We start with an antibody Fv set against a DUF3606 domain-containing protein from Variovorax.

Target sequence: MPQNQASSQAESIDVSSTRAVEDLARRFDATPEQIREAVKAVGSRVADVELHLKGTRSASNEQRVDSSP

Starting design: VH: QVQLVQSGAEVKKPGSSVKVSCKASGGSLSNTFIHWVRQAPGQGLEWMGIIATAIGTIYYNQRFKGRVTITADESTSTAYMELSSLRSEDTAVYYCARSDDSISHSFVADVWGQGTLVTVSS VL: DIVMTQTPLSLSVTPGQPASISCRSSQSLLKSSGNNYLHWYLQKPGQSPQLLIYEASNRFSGVPDRFSGSGSGTDFTLKISRVEAEDVGVYYCMQTFELAFTFGQGTKLEIK

All structures and effects described here are predictions from a structural model, plausible but untested by experiment. Residues are numbered sequentially along each chain, not by an antibody scheme.

The antibody sits on a largely helical surface. Heavy-chain Phe33, Ile50, Tyr59 and Phe107 gather around target Leu51, while heavy-chain Ile55 rests on target Val42 and Asp48. Light-chain Thr96 and Phe97 hydrogen-bond through their backbones to target Lys54. Light-chain Ser32 and Tyr37 hydrogen-bond to target Asp29 and Glu50, respectively, and light-chain Lys31 lies near target Lys54 and Arg57. Each design is made from, and compared with, the best so far, called the parent.

What happens with heavy-chain I55L and light-chain L99F together?

Prediction: Computed binding goes down. In the parent, heavy-chain Ile55 covers target Val42 and Asp48, and light-chain Leu99 fits against target Leu51 and Lys54. The new shapes may fit less well, but the design cannot be placed reliably, and neither mutation can be singled out.

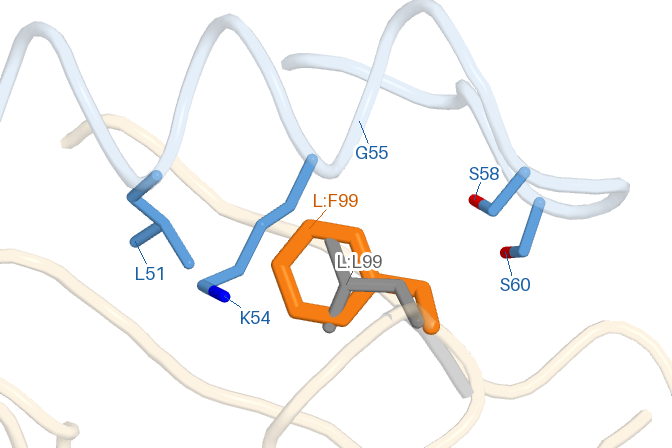
Light-chain L99F is overlaid on the parent's pose near target Leu51, Lys54 and Ser58, with the old side chain gray, the new one orange and target residues blue. Here and below, any dashes link polar atoms that lie close in one sampled model; a bond that most other predictions lack is treated as absent in the text.

How does light-chain T96V fare alongside light-chain F101R?

Prediction: Computed binding falls sharply. Both original residues meet target Lys54, the threonine through its backbone and the phenylalanine by packing. No trustworthy pose emerges, though an arginine beside that lysine would plausibly repel it.

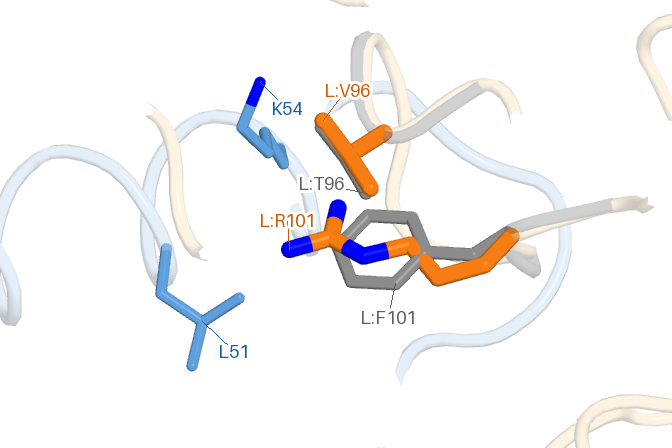
Light-chain F101R and T96V are overlaid on the parent's pose beside target Leu51 and Lys54.

What does heavy-chain H105T do in CDR-H3?

Prediction: Computed binding goes up, and this design becomes the parent. The histidine only grazes target Glu11, Arg27 and Glu50, whereas the smaller threonine hydrogen-bonds to Arg27. The pose also shifts, bringing heavy-chain Asp101 against target Ala47, so the gain may reflect both the bond and the new seating.

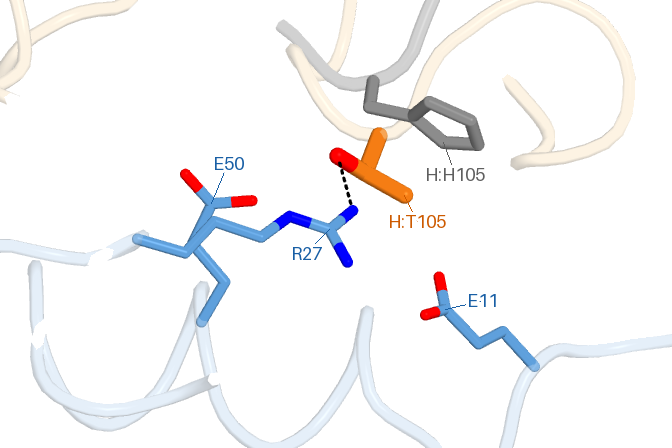
Heavy-chain H105T is shown with target Glu11, Arg27 and Glu50.

What if heavy-chain I55L is paired with heavy-chain T57S?

Prediction: The pair lowers computed binding. Leucine keeps isoleucine's contacts with target Val42 and Asp48. The threonine only brushes target Val42, while serine, in a shifted pose, lies against target Leu51. These contacts do not explain the loss.

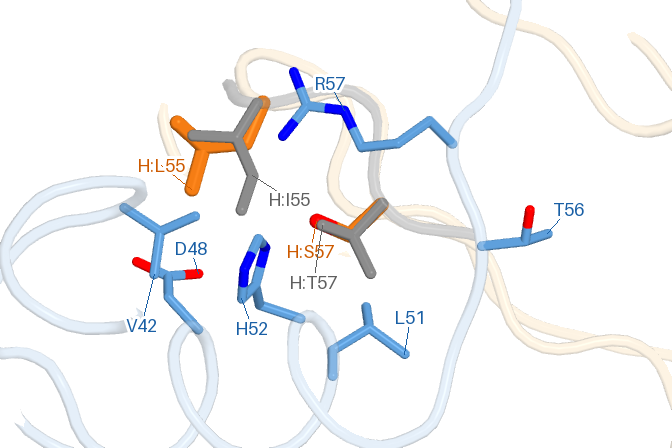
Heavy-chain I55L and T57S appear near target Val42, Asp48 and Leu51, with the parent overlaid on the new pose.

How about heavy-chain F107R with light-chain L99Q?

Prediction: There is a steep drop in computed binding. Heavy-chain Phe107 spans target Glu50, Leu51 and Lys54, and light-chain Leu99 also leans on that lysine. The new pose is uncertain, but putting charged and polar groups here probably spoils a hydrophobic center.

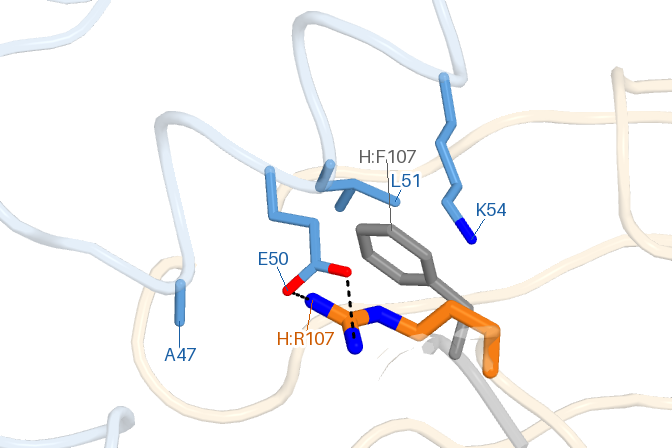
Heavy-chain F107R is shown with target Ala47, Glu50, Leu51 and Lys54.

What follows from heavy-chain T57Y plus light-chain S32E?

Prediction: Computed binding goes far down. As the pose moves, tyrosine reaches further than threonine, hydrogen-bonding to the backbone of target Ala41 and packing against target Val42 and Arg64. Glutamate, however, replaces serine's hydrogen bond to target Asp29 with a like charge. Repulsion is a likely cause, though the bulky tyrosine may contribute.

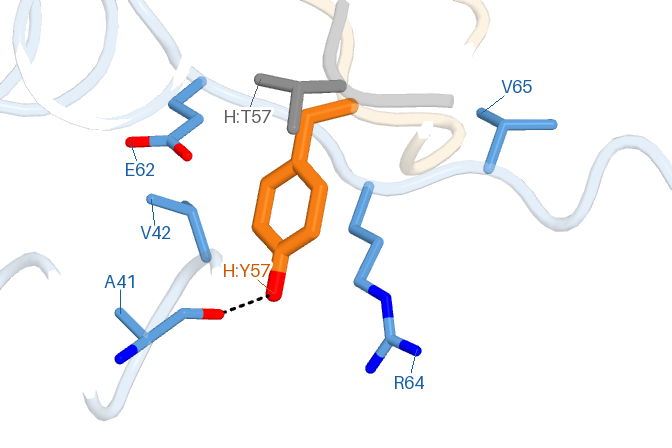
Heavy-chain T57Y is shown with target Ala41, Val42 and Arg64.

Where do heavy-chain I55V and I58F take us?

Prediction: Computed binding holds about level, and the parent stays. Valine, branched near the backbone like isoleucine, still covers target Val42 and Asp48. At heavy-chain position 58, a marginal touch on target Gln63 gives way to no lasting contact, so little changes at the interface.

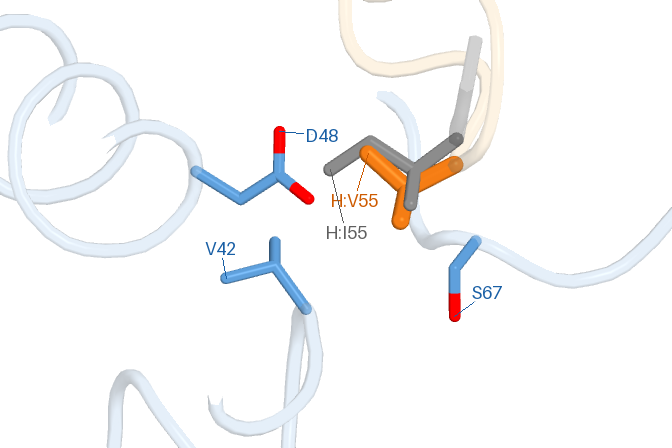
Heavy-chain I55V is shown with target Val42 and Asp48.

What does light-chain S33K do in CDR-L1?

Prediction: It leaves computed binding essentially unchanged and is not kept. Serine rests against target Arg27. Lysine packs against both Arg26 and Arg27 of the target but brings its positive charge near Arg26, so added packing and repulsion may cancel.

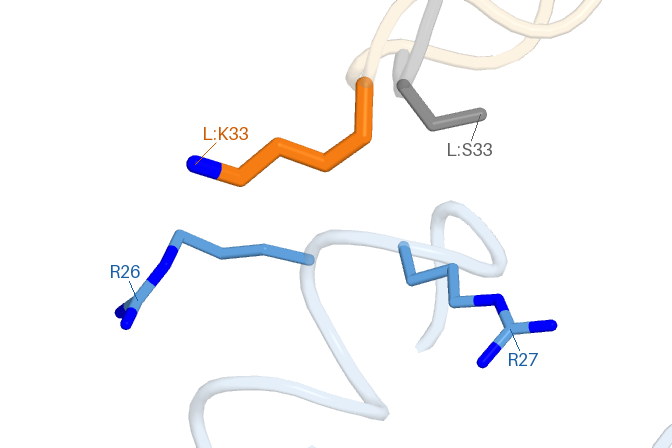
Light-chain S33K is shown with target Arg26 and Arg27.

And the opposite charge, light-chain S33D?

Prediction: Down goes computed binding. Aspartate touches target Arg27 as serine does, without forming a salt bridge. It may pay the cost of shedding water from its charge and get little back.

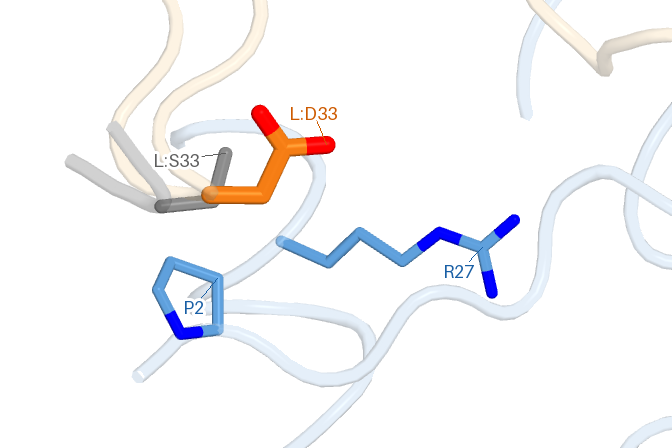
Light-chain S33D is shown with target Pro2 and Arg27.

What comes of adding a hydroxyl through heavy-chain F33Y?

Prediction: Computed binding rises, and the mutation joins heavy-chain H105T in the parent. Tyrosine keeps phenylalanine's packing against target Ala47 and Leu51, extends it to Arg45, and hydrogen-bonds to Arg45 and Asp48. Heavy-chain Asn31 also gains a hydrogen bond to target Arg45. A ring with a polar tip seems well suited to this hydrophobic patch with a charged rim.

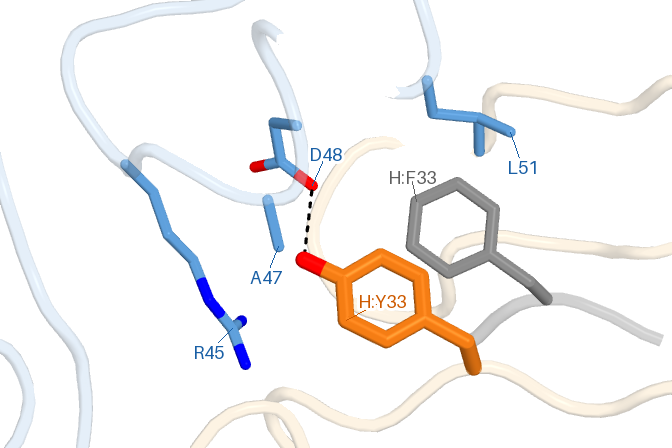
Heavy-chain F33Y is shown with target Arg45, Ala47, Asp48 and Leu51.

What is the effect of heavy-chain D101G?

Prediction: Computed binding plunges. Aspartate forms a salt bridge with target Arg45 and touches Ala47, while glycine makes no stable contact. The pose shifts, heavy-chain Asn31 loses its backbone hydrogen bond to target Arg45, and heavy-chain Tyr33 stops packing there. Heavy-chain Thr105 also lets go of target Arg27, suggesting that the aspartate steadies a wider network.

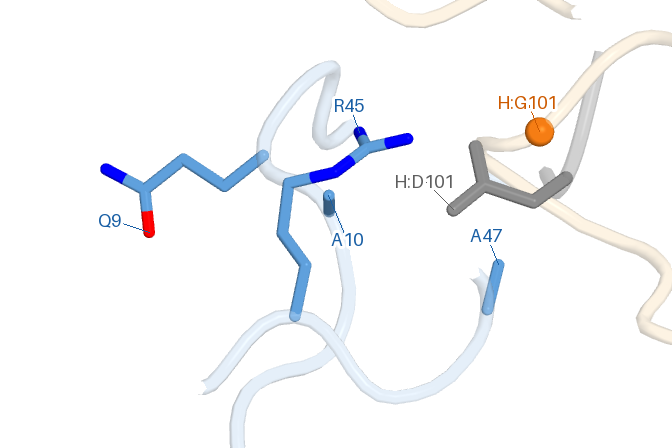
Heavy-chain D101G is shown with target Arg45 and Ala47.

How does heavy-chain Y33I compare with the parent?

Prediction: Its computed binding is much lower. Isoleucine has neither the ring that covers target Arg45, Ala47 and Leu51 nor the hydroxyl that bonds to Arg45 and Asp48. Its own contacts cannot be assigned reliably, but hydrophobicity alone appears insufficient.

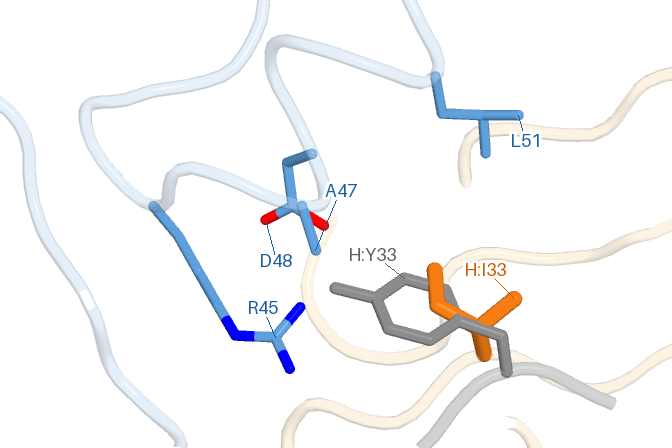
Heavy-chain Y33I is shown with target Arg45, Ala47, Asp48 and Leu51.

What happens with heavy-chain T57E?

Prediction: Computed binding hardly moves, so the parent stands. Glutamate settles against target Val42, which threonine only skims. In the adjusted pose, heavy-chain Tyr59 meets target His52 and heavy-chain Gln62 meets target Glu62, yet these added contacts bring no evident benefit.

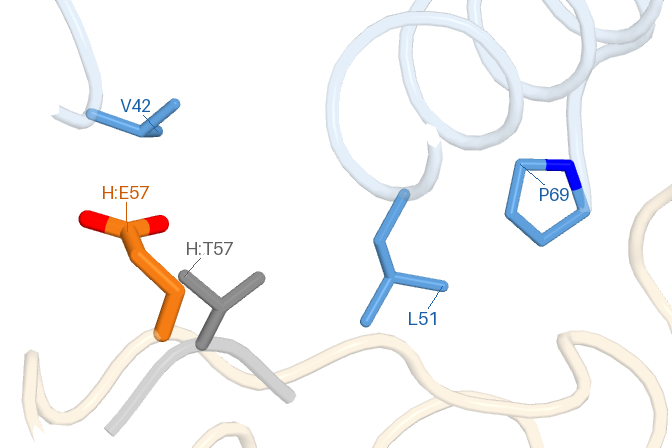
Heavy-chain T57E is shown with target Val42 and Leu51.

And next door, heavy-chain I58T?

Prediction: This mutation takes computed binding down. Neither residue holds a steady contact with the target, although the pose shifts and heavy-chain Tyr59 picks up target His52. The contacts leave the loss unexplained, and an indirect effect on the loop is one possibility.

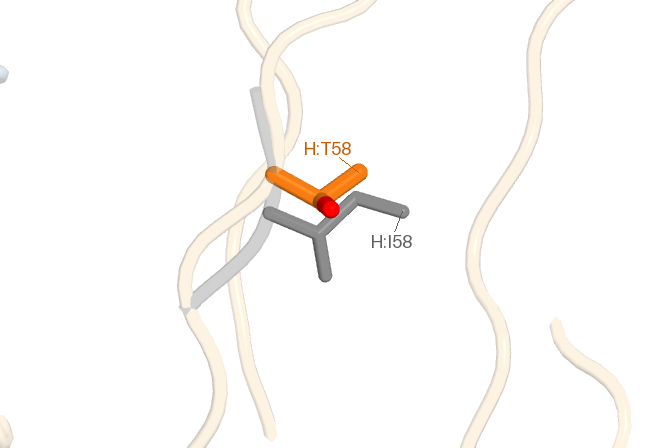
Heavy-chain I58T is shown with no target residue close enough to draw.

What do heavy-chain Y33T and light-chain S32R do together?

Prediction: They drive computed binding sharply down. In a shifted pose, threonine loses the tyrosine's hold on target Arg45, Ala47, Asp48 and Leu51. Arginine keeps the backbone hydrogen bond to target Asp29 and lies against it, but serine's side-chain bond is gone. Given heavy-chain Y33I, losing the tyrosine could be enough, though this pair does not isolate it.

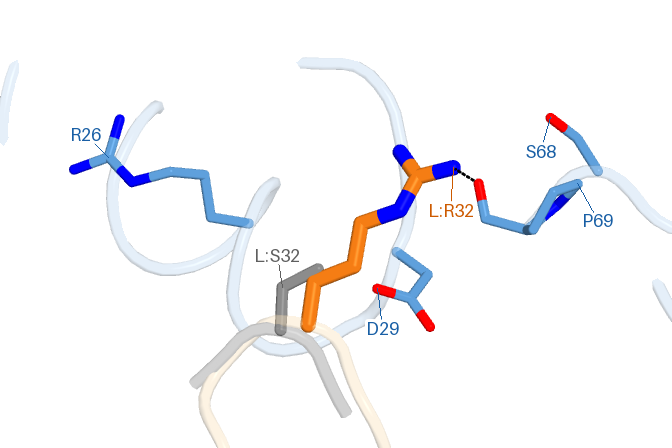
Light-chain S32R is shown with target Arg26 and Asp29.

What about heavy-chain T57K with light-chain K31L?

Prediction: Computed binding goes up, and both mutations pass into the parent. Heavy-chain Lys57 trades threonine's faint touch on target Val42 for a hydrogen bond to target His52, which heavy-chain Tyr59 also meets as the pose shifts. Light-chain Leu31 removes a positive charge near target Lys54 and Arg57 and nestles against target Phe28. Either mutation, or both, could account for the gain.

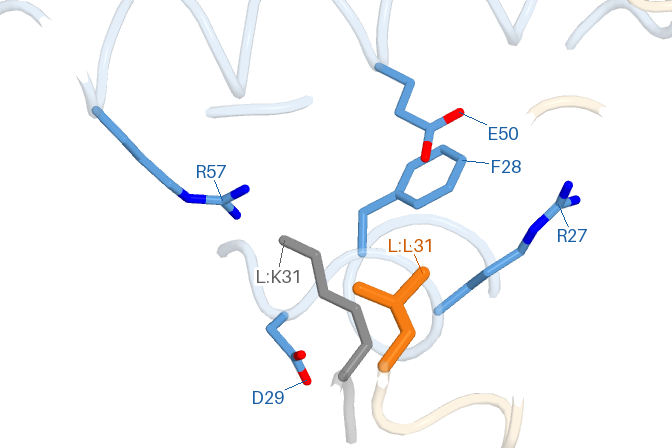
Light-chain K31L is shown with target Phe28, Asp29 and Arg57.

Where does heavy-chain I55R lead?

Prediction: Computed binding declines. Arginine forms a salt bridge with target Asp48, but gives up isoleucine's packing against Val42 and presses a like charge against Arg45. The pose moves and the light chain gains contacts, while heavy-chain Asn31 and Tyr33 loosen on target Arg45 and heavy-chain Tyr59 leaves target Gly55. The disruption apparently outweighs the salt bridge.

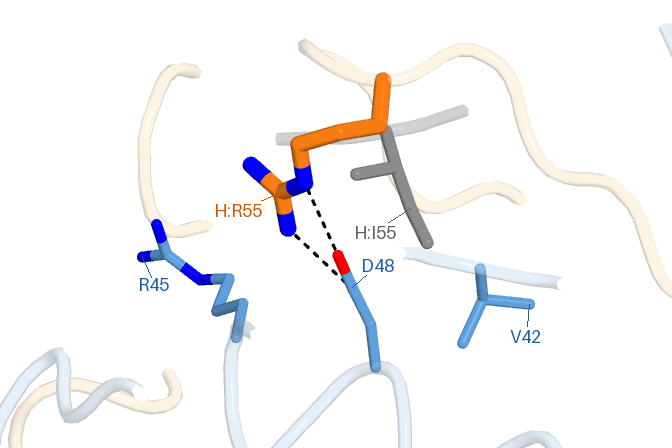
Heavy-chain I55R is shown with target Val42, Arg45 and Asp48.

The best design overall carries heavy-chain F33Y, T57K and H105T with light-chain K31L. Its computed binding is far above that of the start, and its interface is modelled with confidence.

Final design: VH: QVQLVQSGAEVKKPGSSVKVSCKASGGSLSNTYIHWVRQAPGQGLEWMGIIATAIGKIYYNQRFKGRVTITADESTSTAYMELSSLRSEDTAVYYCARSDDSISTSFVADVWGQGTLVTVSS VL: DIVMTQTPLSLSVTPGQPASISCRSSQSLLLSSGNNYLHWYLQKPGQSPQLLIYEASNRFSGVPDRFSGSGSGTDFTLKISRVEAEDVGVYYCMQTFELAFTFGQGTKLEIK

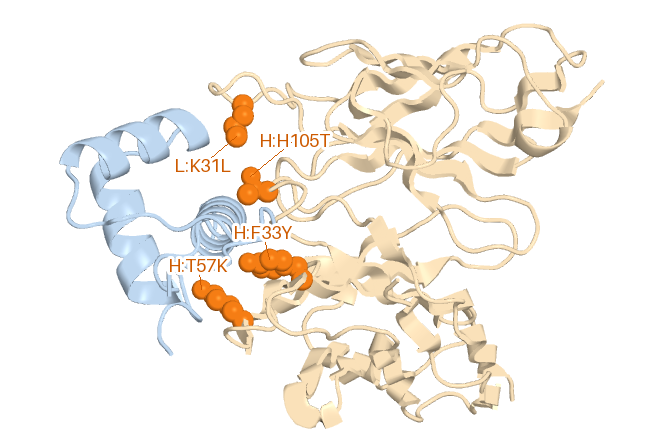
The whole final complex shows the target in pale blue, the binder in pale orange and the side chains that differ from the start as orange spheres.

What, then, does this target want? The predictions favor hydrophobic cover around target Leu51 and Lys54, supplied by residues including heavy-chain Phe107 and light-chain Leu99 and Phe101, although these three are mutated only in pairs. The clearest preferences lie around target Arg45: a tyrosine at heavy-chain 33 for packing and hydrogen bonds, and an aspartate at heavy-chain 101 for the salt bridge.

Around that center, they favor a small hydrogen-bonding threonine at heavy-chain 105 for target Arg27, isoleucine or perhaps valine at heavy-chain 55 for target Val42, and probably serine at light-chain 32 for target Asp29. Heavy-chain Lys57, reaching target His52, and nonpolar light-chain Leu31, against target Phe28, are favored as a pair.

The predictions argue against removing the central aromatic rings or putting like charges beside target Asp29, Arg45 or Lys54. They also caution against assuming that an opposite charge will help, or that a residue away from the target, such as heavy-chain Ile58, is free to change.